Client: This site on Cmr5, a CRISPR type III-B protein from Campylobacterales, mixes greasy helical surface with charged side chains. How does a nanobody cover the one while satisfying the other?

The target: MSKARIEKYIPEAIKVLNASFSDGIIPKAYNGYISSFGASIVQSGLKPTLALFENKNAQTKEDKSYLSKLILKILPNTQGESLLYYVLENQAKEELLKEEIIDIAIALKLSIRTFKLKD

The starting nanobody: EVQLVESGGGVVQPGGSLRLSCAASGFTFSDSILYWYRQAAGIERELIASIFISGFRKYVDSVKGRFTISRDNSENTMYLQMNSLRAEDTGLYYCAAIQIGELWFNDSDYWGQGTLVTVSS

In silico complex, binder last:
């Protein structure tokens, strides 16, 4: 894992977080969701993880699918509302996307720590 | 053993300046994201400034333009230059570090003991 690779996403992650949480306050649940997201990719793979997190029938305190939307907004040159769909449309580079998505998730984790958190 | 030791706190008049230092040992300082927190009496501890490995800096609105975070990787030391100090800046100032490494989904970080800043008229 390259620190430079992760750090390049920090300015964009902070920009996206500011735009997405306009009061500058982020639900604490996203710390746990990001950790679970990363662990699930390592254990189960990218596509199963995205399917799980984008499952809209879950009754969680905060919307897990919003995490994948944040990642999609940070990912360069992307459009749409579903990171899973983007990956499915780009399967030829899935392994590169997996690495980039993990780096963005780590960058998000580090960036969220610089915001005020709420229960 | 990891250590973060703050220094430079003291008593200062409103409008004055202080420079805090955070001396670090026991971890790879140059691979760490560094933070300053403060805690006033009766208030929850507040993150006020962050400096990333790349040198990217982030401040809370209440200190922007007045405080400057910096790092010297050759001396394993982080600084907080505090200008135009106000009574509401009074509190215990902590440095903290998170090391980016093998356990990238681990939320553990290192903390100092704090240095007291008192801004009194």

Consultant: Every structure and outcome here is a computational prediction; none comes from an assay. Numbering runs sequentially along each chain, with no antibody scheme. Initially, the binder's Phe52 and Phe56 in CDR2 cover target Ile10 and Ile14, while its Asp107 and Asp109 in CDR3 pair with target Lys109 and Arg113. Each nanobody mutant is built on and compared with the incumbent, the best design so far.

Client: Should F52Y+F105T go into affinity maturation?

Consultant: No; it is predicted to undermine binding. Binder Tyr52 gains a hydrogen bond to the target's Leu110 backbone but stops touching Thr114. In CDR3, Thr105 loses phenylalanine's contact with target Gly38 and its backbone hydrogen bond to Lys109. Either substitution could be responsible.

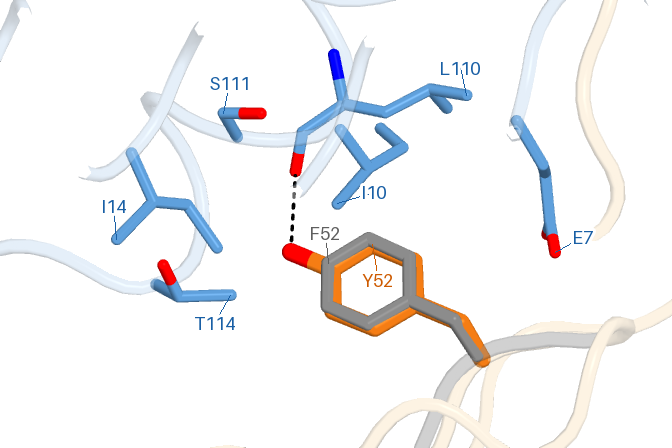
F52Y beside target Ile10, Leu110 and Thr114, with the old side chain gray, the new one orange and target residues blue. Only one of the repeated predictions is pictured each time, with dashes for its possible hydrogen bonds; the description keeps to bonds found in a majority of the models.

Client: Does binding rise after F52Y+F105Y+D107Q?

Consultant: No, predicted binding falls. Neutral glutamine cannot reproduce the salt bridge to target Lys109, but the mutant has no reliable placement, so that explanation is tentative.

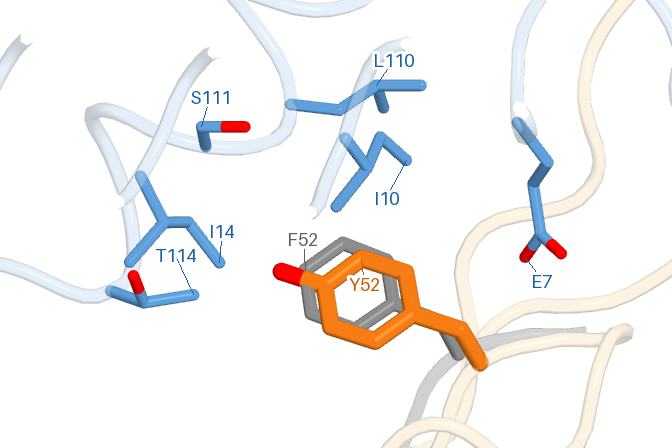
F52Y among target Glu7, Ile14 and Ser111.

Client: What affinity change is expected for F52L+I53L+W104R?

Consultant: A large predicted decrease, with no dependable geometry to inspect. Binder Trp104 in CDR3 lies against target Ile102 and Ile106, probably poor company for a charged arginine. CDR2 also loses an aromatic ring, so blame cannot be assigned.

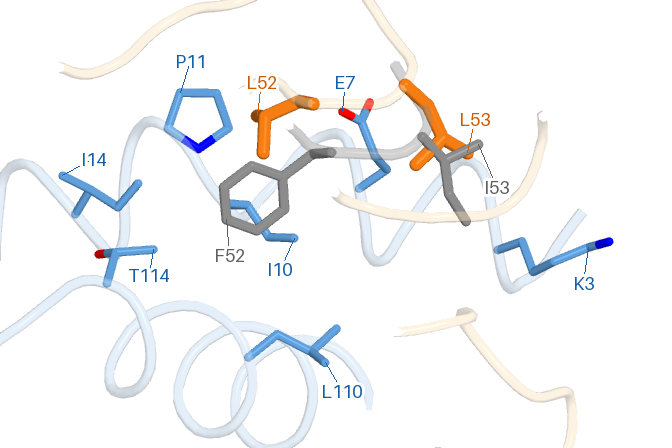
F52L+I53L near target Lys3, Glu7, Ile10 and Ile14.

Client: Does I53A lose or gain affinity?

Consultant: Neither; modelled affinity is preserved, and the incumbent stays. Binder Ala53 gives up packing against target Lys3 and Glu7 but retains the backbone hydrogen bond to Glu7, suggesting that the larger side chain is dispensable.

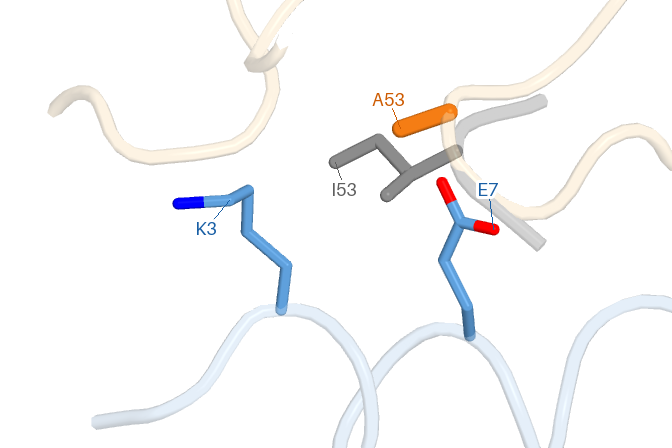
I53A beside target Lys3 and Glu7.

Client: Is I98L worse or better than the incumbent?

Consultant: It is predicted to bind better and is carried forward. Both isomers rest against target Arg113 from CDR3, but binder Tyr35 now hydrogen-bonds to that arginine. Leucine's different branching may let these neighbours settle more favorably.

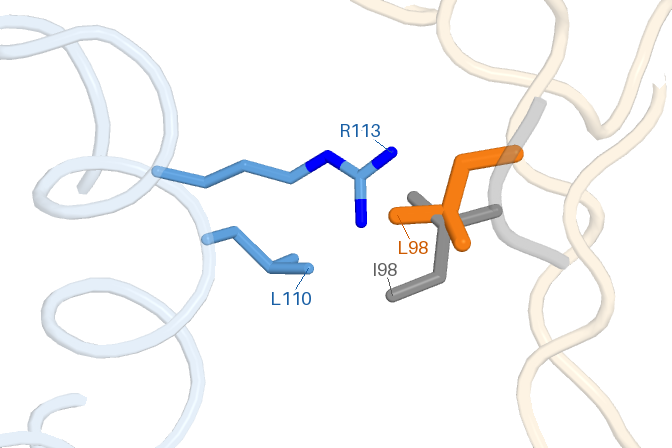
I98L beside target Leu110 and Arg113.

Client: Give me a call on F52V+F56I+D109G: keep, cut or indifferent?

Consultant: Cut; computed binding worsens sharply, and the docking is uncertain. Two rings covering target Ile10 and Ile14 disappear along with the salt bridge to Arg113, and any of those losses could matter.

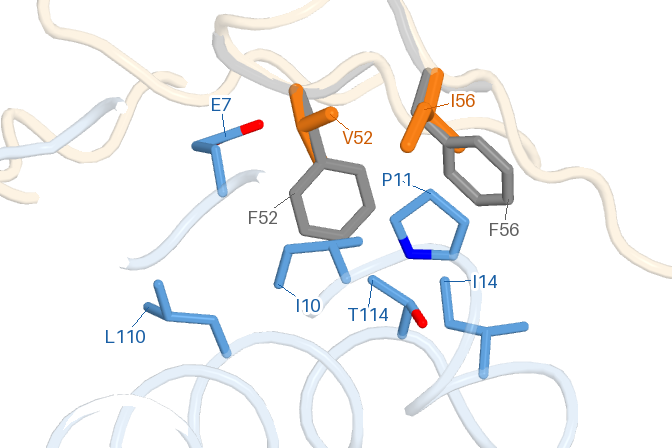
F52V+F56I laid onto the earlier design's pose, near target Ile10, Pro11 and Ile14.

Client: Should I33T+I53A+F56Y go into affinity maturation?

Consultant: Yes; it boosts predicted binding and becomes the incumbent. Binder Tyr56 still covers target Ile10, Pro11 and Ile14, while Thr33 in CDR1 only grazes target Leu110. Binder Ser50 gains contact with target Thr114, but the Tyr35 hydrogen bond goes. I53A was neutral alone, hinting that the other substitutions or the combination matter.

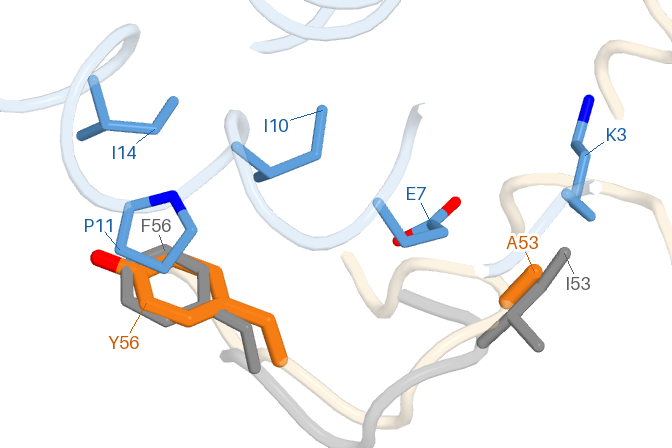
F56Y+I53A with target Glu7, Ile10, Pro11 and Ile14.

Client: Does binding rise after W104G?

Consultant: No, predicted binding stays flat, so tryptophan remains. Its packing against target Gly38, Ile102, Ala105 and Ile106 vanishes, but glycine makes backbone hydrogen bonds to target Ser35 and Lys109. Binder Leu103 also reaches target Val42 and Ile102, so the loop apparently compensates.

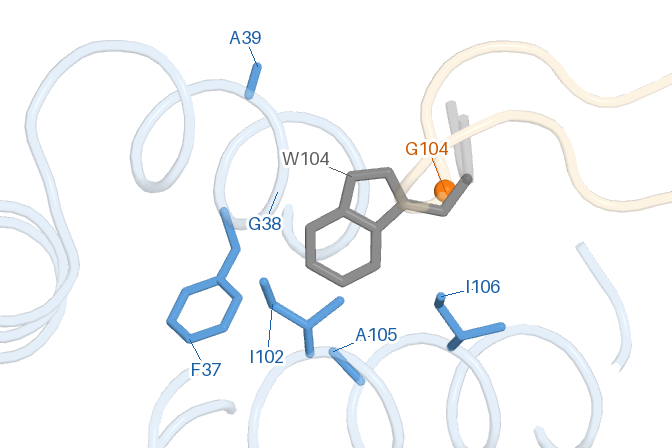
W104G near target Gly38, Ile102, Ala105 and Ile106.

Client: What affinity change is expected for S50Y+F52T+W104I?

Consultant: A large computed decrease, without a trustworthy bound arrangement. Binder Tyr50 might crowd target Thr114, and threonine probably cannot replace the broad hydrophobic face of binder Phe52.

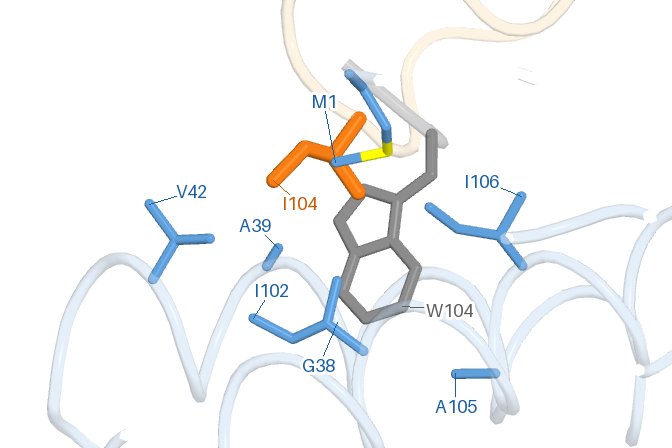
W104I near target Val42, Ile102 and Ile106.

Client: Does Y35E+S50H+F52M lose or gain affinity?

Consultant: It is predicted to lose a great deal. The binder gives up rings that touch target Arg113 and the Ile10, Ile14 and Leu110 patch. Flexible methionine may fill that patch poorly, but the new contacts cannot be determined.

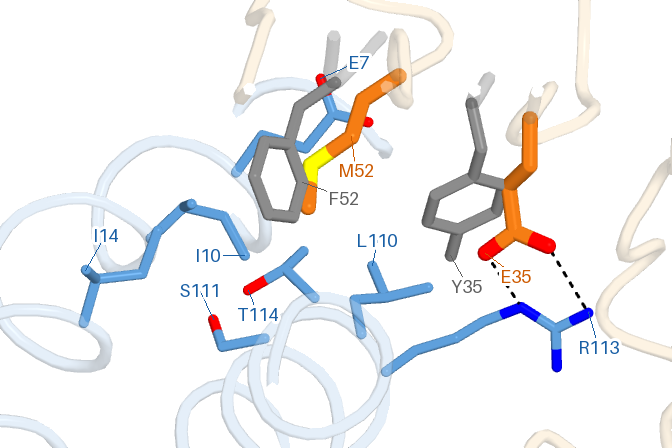
F52M+Y35E with target Ile10, Ile14, Leu110 and Arg113.

Client: Is K58R worse or better than the incumbent?

Consultant: Its modelled binding is equivalent, so lysine stays in CDR2. Arginine still lies along target Ile14 and Phe115 and hydrogen-bonds to Thr114. Either long, positively charged side chain seems adequate.

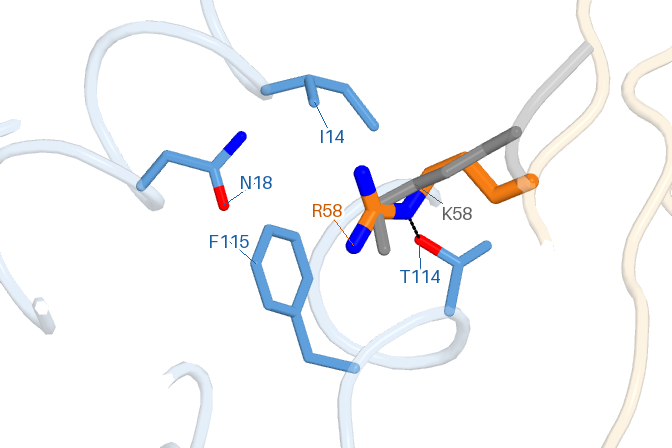
K58R beside target Ile14, Thr114 and Phe115.

Client: Your call on F105Y: keep, cut or indifferent?

Consultant: Indifferent; expected binding is flat, and the incumbent stands. Binder Phe105 only brushes target Ser35 and Lys109 at this stage. Tyrosine packs against the former and makes a backbone hydrogen bond to the latter, without evident benefit.

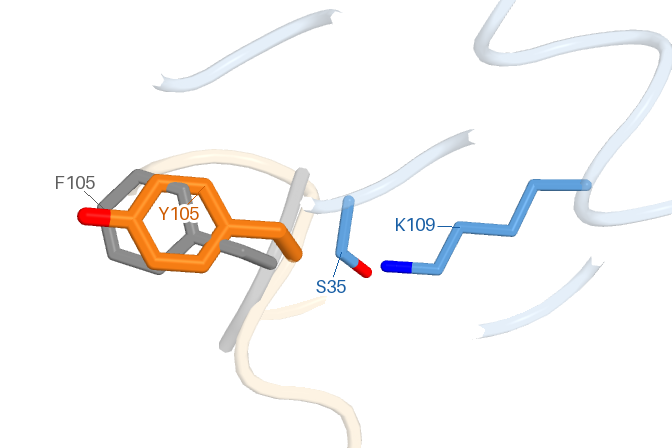
F105Y beside target Ser35 and Lys109.

Client: Should D31Y+Y35T+S54Y go into affinity maturation?

Consultant: No; it weakens predicted binding. Both new tyrosines touch target Lys3, but binder position 54 loses its side-chain hydrogen bond to target Glu7, and position 35 lets go of target Arg113. The added packing may not repay those losses.

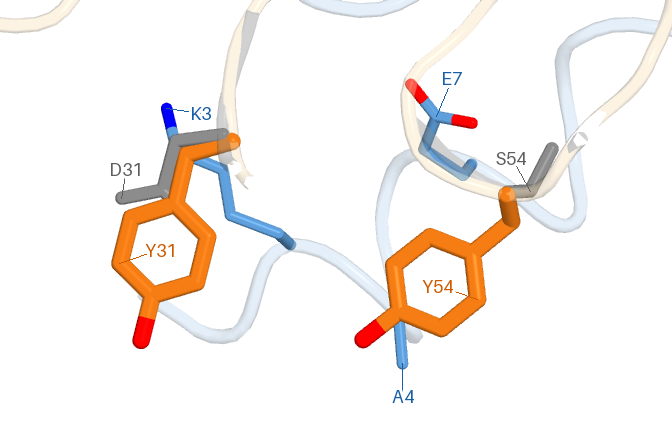
S54Y+D31Y near target Lys3, Ala4 and Glu7.

Client: Does binding rise after Y35L+D107E?

Consultant: Yes, predicted binding rises, and both are carried forward. Binder Asp107 formed a salt bridge with target Lys109; the longer Glu107 lies against that lysine and pairs with target Arg113. Binder Leu35 only skims the arginine, perhaps leaving room for glutamate, though neither substitution is tested alone.

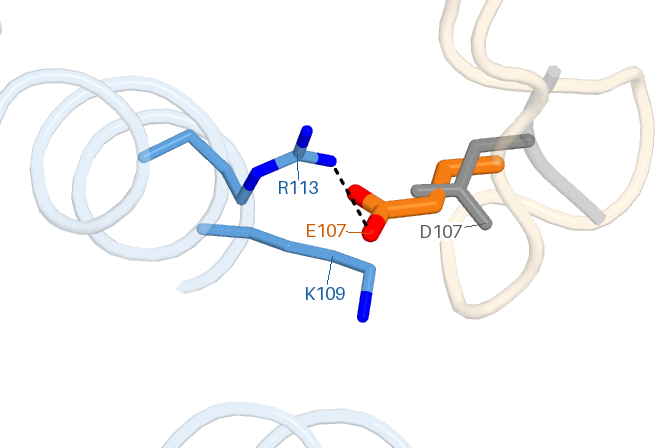
D107E with target Lys109 and Arg113.

Client: What affinity change is expected for S54Y+L98G?

Consultant: A large predicted decrease. Binder Tyr54 again forfeits serine's hydrogen bond to target Glu7, while glycine removes leucine's packing against target Leu110 and Arg113. This plausibly weakens the hold of two loops at once.

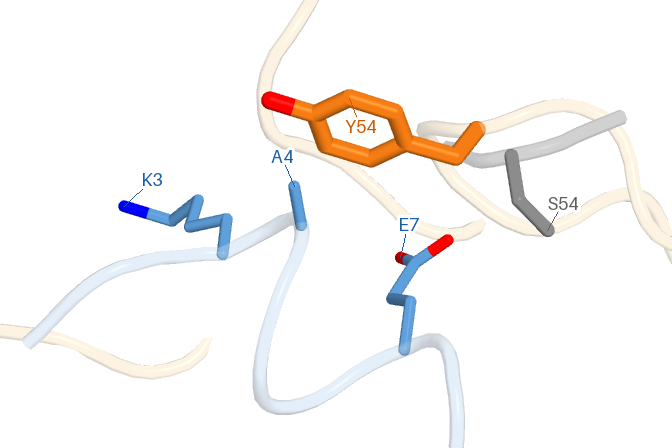
S54Y beside target Lys3, Ala4 and Glu7.

Client: Does D31Y+A53N lose or gain affinity?

Consultant: Computed affinity drops steeply. Binder Tyr31 touches target Lys3 where aspartate had no lasting contact, and binder Asn53 meets target Glu7 as alanine did. These contacts do not explain the loss.

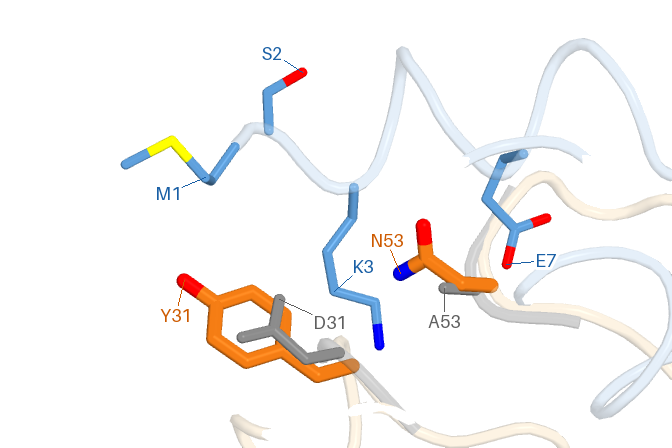
A53N+D31Y near target Met1, Ser2, Lys3 and Glu7.

Client: Which design comes out best overall?

Consultant: The one carrying I33T+Y35L+I53A+F56Y+I98L+D107E, which is predicted to bind far better than the start and has a confidently modelled interface.

Its sequence: EVQLVESGGGVVQPGGSLRLSCAASGFTFSDSTLLWYRQAAGIERELIASIFASGYRKYVDSVKGRFTISRDNSENTMYLQMNSLRAEDTGLYYCAALQIGELWFNESDYWGQGTLVTVSS

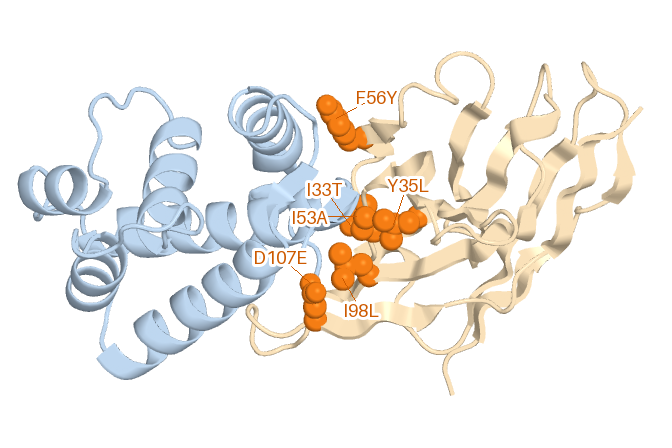
The final complex, with the target pale blue, the binder pale orange and side chains that differ from the start as orange spheres.

Client: What does this target want from a binder?

Consultant: The predictions favor aromatic cover over target Ile10 and Ile14, supplied by binder Phe52 and Tyr56. Beside it, they favor small Ser54 hydrogen-bonding to target Glu7, and lysine or arginine at binder position 58 reaching target Thr114. In CDR3, they favor Leu98 against target Leu110 and Arg113, with the acidic Glu107 and Asp109 both pairing with that arginine.

The binder tolerates alanine at 53, glycine at 104 and tyrosine at 105, each individually. The predictions argue against replacing its Phe52, putting tyrosine at 31 or 54, or stripping the side chain from 98 or 109. Every such mutant fares worse, although each also carries other substitutions, so these cautions remain inferences.